Designing a nanobody against the response regulator QseB

The surface that this nanobody covered on QseB, a two-component response regulator from Vibrionaceae, was formed by helices and a neighbouring loop. It mixed hydrophobic side chains with acidic and basic ones.

The target sequence was: MKVLVVEDEIVLGEQIVAGLENNGWVAELSCDGIDALYRATSEPWDAIILDLGLPKLDGLTVLKGIRDENVTCPVIILSARNELTQRVEGLNAGAMII

The starting nanobody was: QVQLVESGGGLVQAGGSLRLSCAASGFTSRIIAMAWYRQAPGKEREWVAAIYVKYGELKYADSVKGRFTISRDNAKNTVYLQMNSLKPEDTAVYYCYVLSRRRYWGQGTQVTVSA

Structure prediction before any mutation:
């Protein structure tokens, strides 16, 4: 029910959050990998949507850091930025690379 | 009791070098990442460089790539920032950041680069 969205493009990030909220989820946006790593490891999340295309921090490095801290919730890797609906629907299937 | 002790700041001429240190002590949980941020007068604090402790992976802001080097002494829990080819634009208060169970910030050390 609670999703961390990691996306540096504000408009896309807000669209993903809005899509999740329209489906009854609570969602919060993080715009950089350092903030995301902190938030993902300091409180519980039901899923994390993680953009690999982060300009300051490699999305794979963030994922490794999250998993090293035993955060086991599903992580959905964004590989194409315009597939919001498909990615939202993937959250219930667990972690996937999209 | 967690403590972050920064040192190495000062006044330097453009083109010069400085090395900042941040000694971290009192941590009871694993240190996940260590980083440097900076804040120039009237500007937002900005990220400079980070090291991810377990794998030693290094990341840099584009504005400092090739000029700054972050490193860590595992035995001392000390992170360094070697700053070369300094420019007046690098003038700022530099903050040590440590991510463990919580986020920790140092008090900052002033770096001033004169033309």
């Amino acid at each position: 029910m609670k999703v961390l969205v990691v996306e540096d493009e504000i408009v896309l990030g807000e669209q993903i959050v809005a899509g999740l909220e329209n489906n009854g989820w609570v969602a919060e946006l993080s715009c950089d990998g350092i903030d995301a790593l902190y938030r993902a490891t300091s409180e519980p999340w039901d899923a994390i949507i993680l953009d690999l295309g982060l300009p300051k921090l490699d999305g794979l490095t963030v994922l490794k850091g999250i998993r090293d801290e035993n955060v086991t919730c599903p992580v959905i890797i964004l590989s194409a930025r315009n597939e919001l609906t498909q990615r939202v629907e993937g959250l219930n299937a667990g972690a996937m690379i999209i | 009791q967690v403590q972050l002790v920064e040192s190495g700041g000062g006044l330097v001429q453009a083109g010069g070098s400085l090395r900042l240190s941040c000694a971290a002590s009192g941590f009871t949980s694993r240190i996940i990442a260590m980083a440097w941020y900076r804040q120039a007068p009237g500007k937002e604090r900005e990220w400079v460089a980070a090291i991810y402790v377990k794998y030693g992976e290094l990341k840099y802001a584009d504005s400092v790539k090739g000029r700054f080097t972050i490193s860590r002494d595992n035995a001392k829990n000390t992170v360094y920032l070697q700053m070369n080819s300094l420019k007046p634009e690098d003038t700022a208060v530099y903050y040590c950041y440590v991510l463990s169970r919580r986020r920790y910030w140092g008090q900052g050390t002033q770096v001033t680069v004169s033309a």

Every structure and binding effect here was predicted by computer, and none was measured. Residues are numbered sequentially along each chain, without an antibody numbering scheme. Each design added one mutation to the parent sequence, meaning the best sequence up to that point.

The first design changed arginine 30 to leucine in CDR1. The arginine had formed a salt bridge with the target's Glu69 and a hydrogen bond to the backbone of its Asp68. With leucine in place, the target was predicted to be engaged worse than by the parent. No reliable pose emerged, plausibly because leucine can make neither polar interaction.

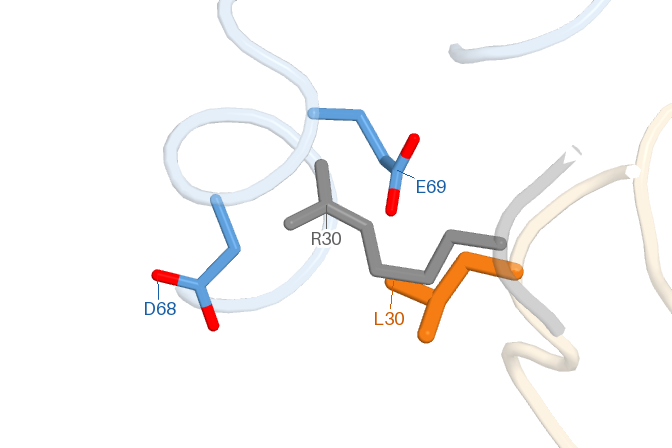
Arginine 30 to leucine near Asp68 and Glu69, with the old side chain gray, the new one orange and target residues blue. Dashes in these pictures mark polar contacts in a single prediction; some don't hold up in repeat predictions, and the text doesn't count them.

In CDR3, arginine 103 to threonine replaced a side chain lying against the target's Tyr38. This variant looked like a worse binder in the prediction. Its placement was uncertain, and threonine may be too short to cover the ring.

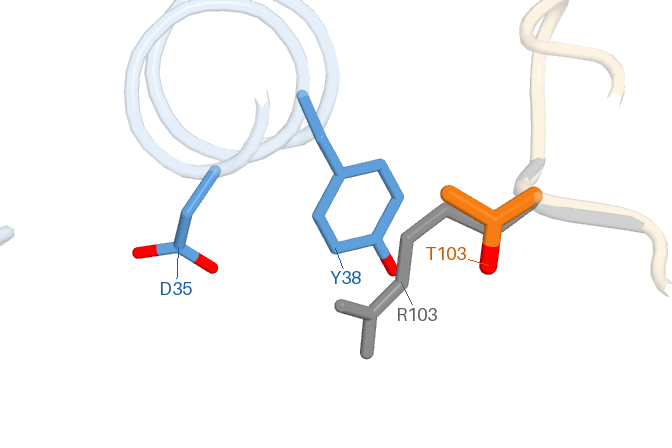
Arginine 103 to threonine, laid onto the parent's pose, with the target's Asp35 and Tyr38.

Glutamate 57 to aspartate shortened a CDR2 residue that hydrogen-bonded to the target's Thr61. The computed verdict was favorable, and this became the parent sequence. Aspartate kept the bond, nestled against Thr61 and formed a salt bridge with the target's Lys64. Nearby, the binder's Tyr52 gained a hydrogen bond to Asp68 and lost touch with Leu57, while its Lys59 reached Pro55 and Asp58. The shorter side chain probably fitted this spot better.

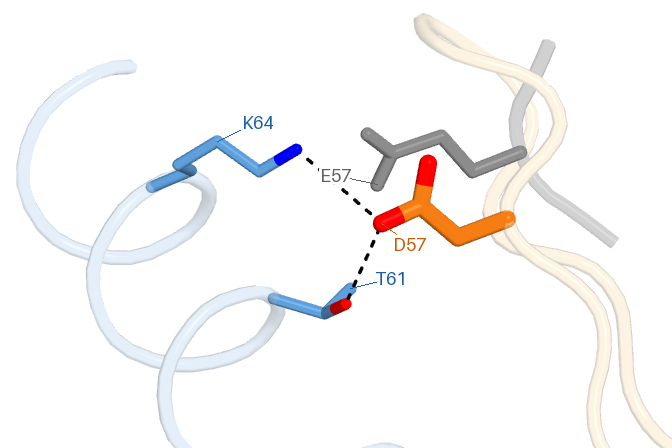
Glutamate 57 to aspartate, with the target's Thr61 and Lys64.

Tyrosine 52 to phenylalanine removed the hydroxyl from a CDR2 residue that touched the target's Leu37, Thr61 and Gly65 and bonded to Asp68. The variant was predicted to engage less strongly than the parent. The ring stayed on Leu37 and Thr61 but lost the other contacts, suggesting that the hydroxyl helped fill the site.

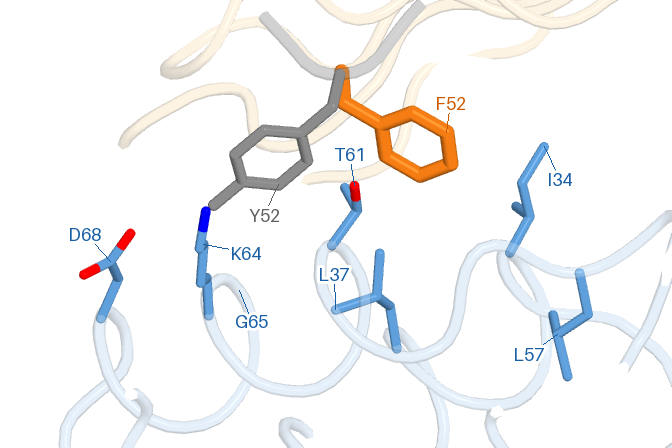
Tyrosine 52 to phenylalanine, with target residues including Leu37, Thr61, Gly65 and Asp68.

Next came tyrosine 97 to glycine, where the CDR3 ring had rested on the target's Ile34. The modelled grip was far looser than before. The binder could not be placed reliably, perhaps because a hydrophobic contact had become a gap.

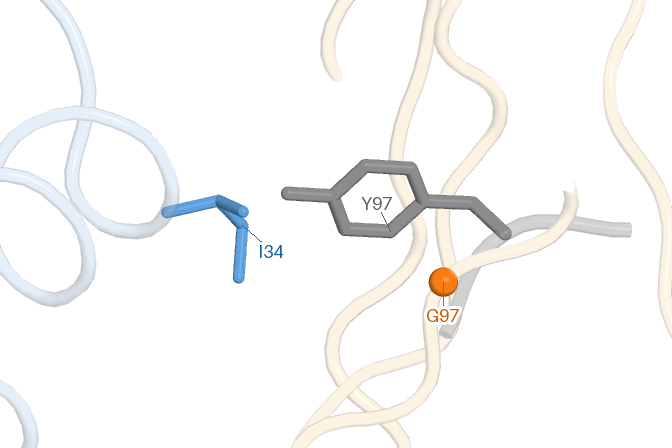
Tyrosine 97 to glycine, with the target's Ile34.

Leucine 99 to tyrosine altered the CDR3 residue sitting against the target's Leu37 and Tyr38. With this mutation, predicted engagement was far worse than the parent's. There was no trustworthy pose, and the larger, more polar ring may not fit where leucine did.

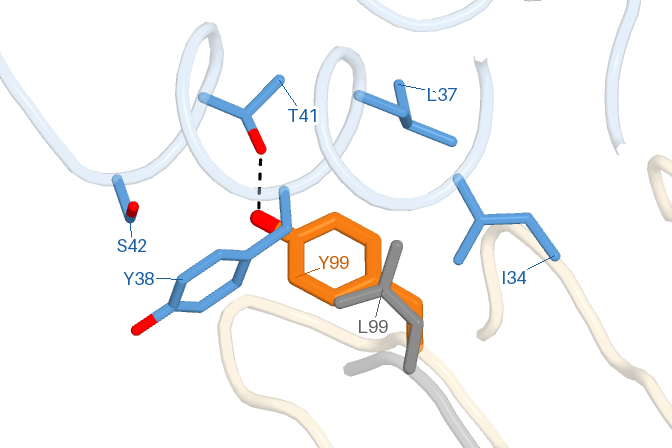
Leucine 99 to tyrosine, with target residues including Leu37 and Tyr38.

Tyrosine 52 to glycine removed the whole side chain that had met the target's Leu37, Thr61, Gly65 and Asp68. The model made this look like a worse binder. Glycine only grazed the target's Leu57 and Thr61, and the binder's Asp57 lost its salt bridge. The ring had probably both covered the surface and steadied its neighbours.

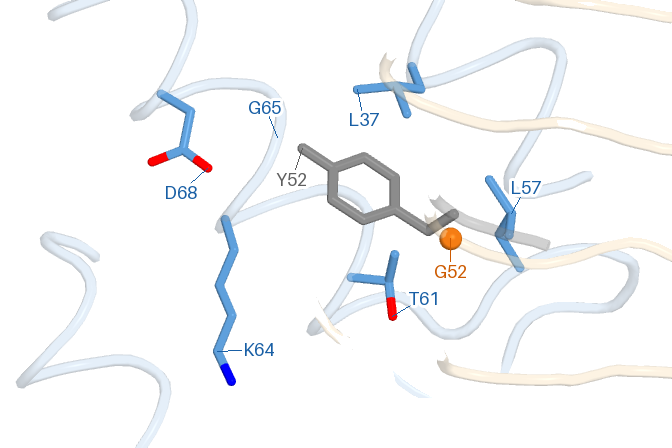
Tyrosine 52 to glycine, with target residues including Leu37, Leu57, Thr61 and Lys64.

Isoleucine 32 to leucine reshaped a CDR1 side chain touching the target's Leu37 and Glu69. The predicted verdict was strongly favorable, and the mutation joined Asp57 in the parent sequence. Leucine touched the same residues, so the contacts did not explain the gain, although moving the branch point may have eased the fit. The binder's Tyr52 lost its hydrogen bond to Asp68, which was evidently dispensable here.

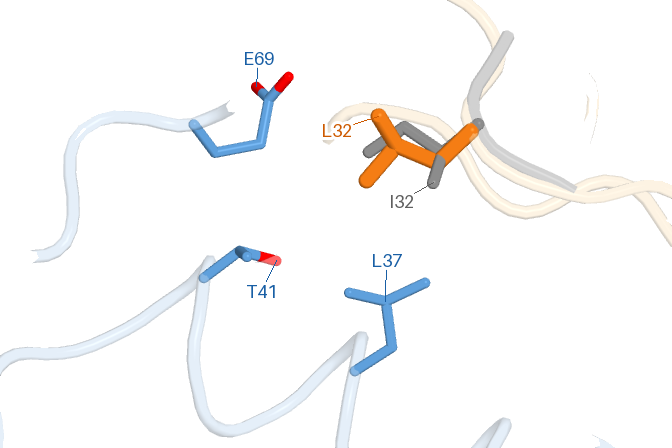
Isoleucine 32 to leucine, with the target's Leu37, Thr41 and Glu69.

Arginine 103 to tyrosine revisited the contact with the target's Tyr38. This variant was computed to engage about as strongly as the parent, so arginine stayed. The new ring also lay against Tyr38. Together with the threonine result, this suggested that reach mattered more than charge.

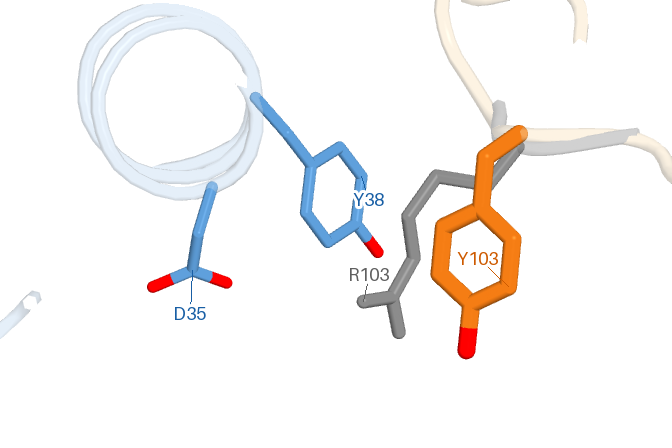
Arginine 103 to tyrosine, with the target's Asp35 and Tyr38.

Tyrosine 55 to leucine changed a CDR2 residue that leaned on the target's Lys64 and Asp68 and hydrogen-bonded to the latter. The predicted grip was far looser. Leucine kept only Lys64. The binder's Tyr52 regained its bond to Asp68, but its Asp57 lost the salt bridge and its framework Tyr37 lost a hydrogen bond to Lys56. A ring with a hydroxyl seemed better suited to spanning this charged pair.

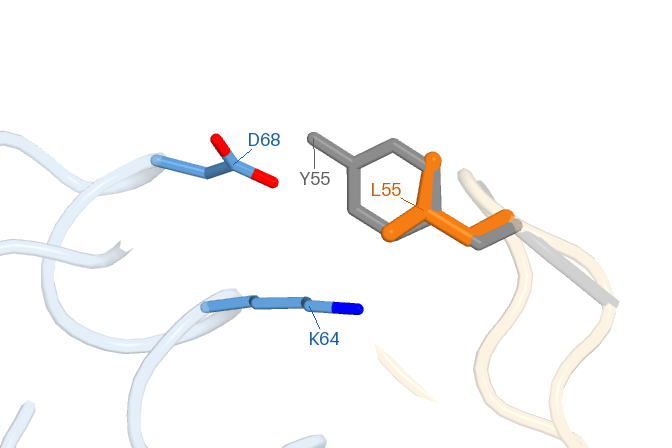
Tyrosine 55 to leucine, with the target's Lys64 and Asp68.

Tyrosine 52 to tryptophan enlarged the ring lying over the target's Leu37, Thr61 and Gly65. With tryptophan there, the target was engaged far worse in the model. The same residues were touched, though the binder's Asp57 no longer sat snugly against Thr61. Crowding was a possible cause, but the contacts alone did not account for so large a drop.

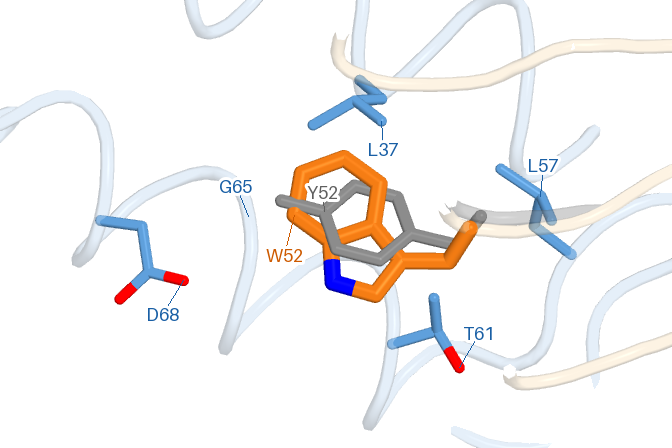
Tyrosine 52 to tryptophan, with target residues including Leu37, Thr61 and Gly65.

Alanine 33 to valine enlarged a CDR1 residue that only brushed the target's Leu57. The variant looked like a better binder in the prediction and became the parent sequence, retaining Leu32 and Asp57. Valine reached the target's Ile34, and its extra methyl groups probably filled spare hydrophobic space.

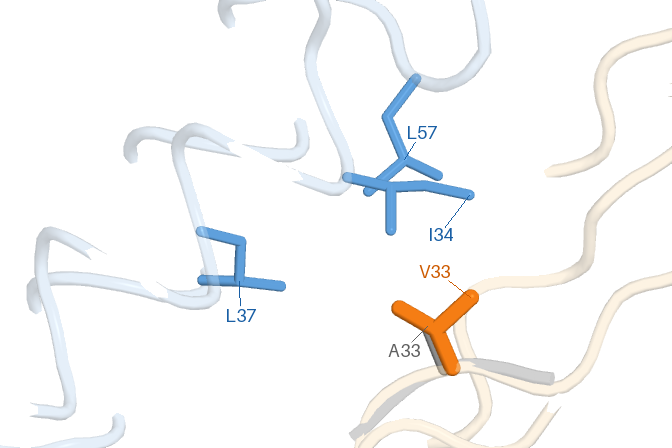
Alanine 33 to valine, with the target's Ile34, Leu37 and Leu57.

Lysine 59 to histidine replaced a CDR2 side chain that ran along the target's Pro55, Lys56 and Leu57 and formed a salt bridge with Asp58. The computed verdict was unfavorable. Histidine held only Lys56 and Leu57, and the binder's Val33, Tyr37 and Asp57 also lost contacts. This loop apparently suited lysine's length and positive charge.

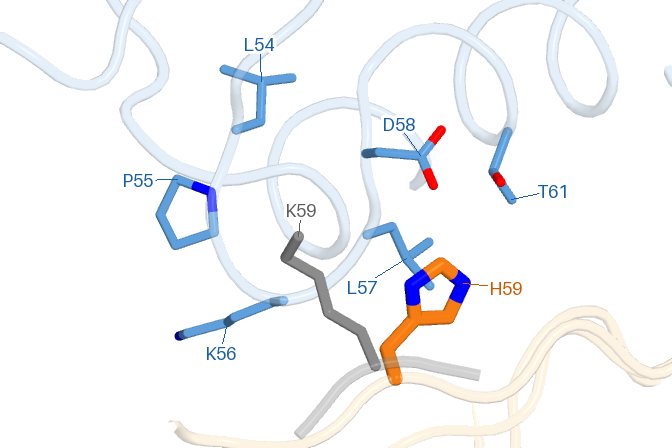
Lysine 59 to histidine, with target residues including Pro55, Lys56, Leu57 and Asp58.

Tyrosine 97 to tryptophan put a larger ring at the contact with the target's Ile34. The variant was predicted to engage less strongly than the parent. Tryptophan still touched Ile34, but the binder's Val33 no longer did, and its Tyr37 lost the bond to Lys56. The extra bulk may have held those neighbours away.

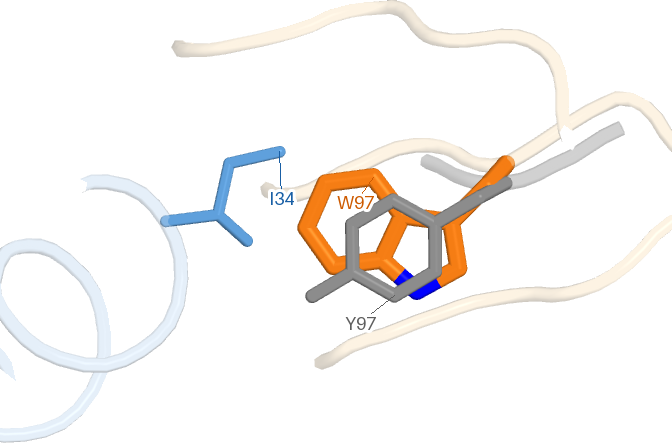
Tyrosine 97 to tryptophan, with the target's Ile34.

Alanine 35 to lysine changed a CDR1 residue that made only glancing contact with the target's Ile34. The expected grip was far looser than before. No dependable pose was found, likely because a long, charged side chain was hard to accommodate beside that hydrophobic residue.

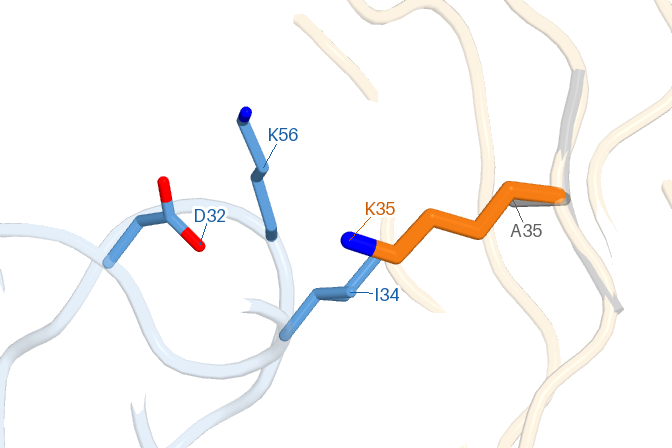
Alanine 35 to lysine, laid onto the parent's pose, with the target's Asp32, Ile34 and Lys56.

Aspartate 57 to histidine swapped the residue that bonded to and rested against the target's Thr61 and paired with Lys64. With histidine, predicted engagement was about as good as the parent's, and aspartate was kept. Only the hydrogen bond to Thr61 remained, so the salt bridge appeared optional and was probably not the whole reason aspartate had outperformed glutamate.

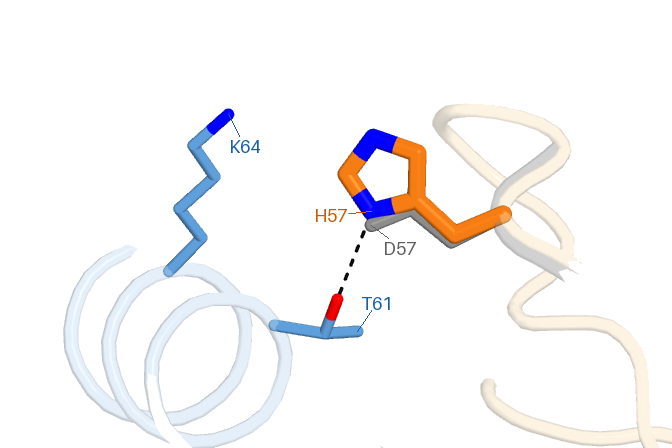
Aspartate 57 to histidine, with the target's Thr61 and Lys64.

Tyrosine 52 to lysine put a flexible, charged chain in place of the ring covering the target's Leu37, Thr61 and Gly65. Computationally, this looked like a far worse binder. Its pose was unresolved, and burying a charge on that uncharged patch would probably be costly.

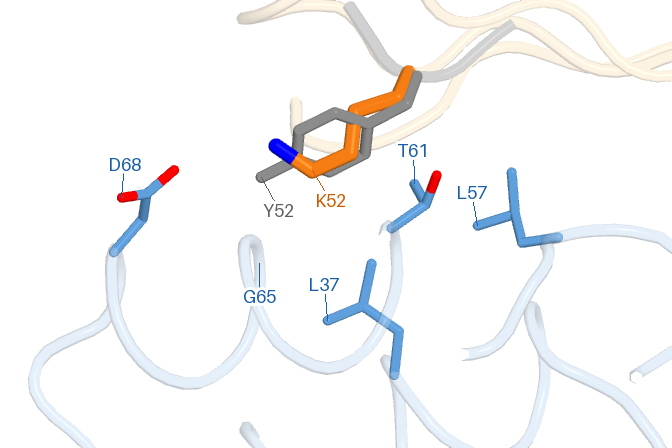
Tyrosine 52 to lysine, with target residues including Leu37, Thr61 and Gly65.

The best design overall carried glutamate 57 to aspartate, isoleucine 32 to leucine and alanine 33 to valine. It was predicted to bind far better than the starting nanobody, with a confidently modelled interface.

Its sequence was: QVQLVESGGGLVQAGGSLRLSCAASGFTSRILVMAWYRQAPGKEREWVAAIYVKYGDLKYADSVKGRFTISRDNAKNTVYLQMNSLKPEDTAVYYCYVLSRRRYWGQGTQVTVSA

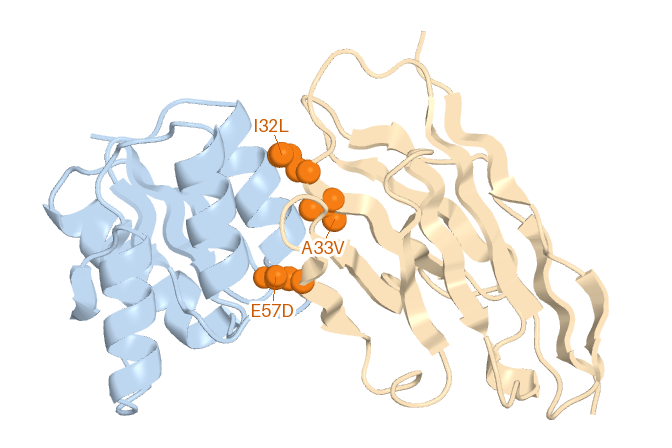
The final complex, with the target pale blue, the binder pale orange and side chains that differ from the start as orange spheres.

On the target's hydrophobic patch of Ile34, Leu37 and Tyr38, the predictions favored closely fitted side chains from the binder: leucine at 32 and 99, valine at 33, tyrosine at 52 and 97, and a small alanine at 35. Binder position 103 accepted either arginine or tyrosine against Tyr38.

Around that patch, they favored polar partners: the binder's Arg30 for the target's Glu69, Tyr55 across Lys64 and Asp68, Lys59 for Asp58, and aspartate or histidine at 57 to bond with Thr61. The binder's Tyr37, Trp47 and Lys54 also made contacts but were never varied. The changes to avoid, by these predictions, were removing the interface tyrosines, adding bulkier rings at 52, 97 or 99, shortening 103 to threonine, putting lysine at 35 or 52, and giving up the positive side chains at 30 and 59.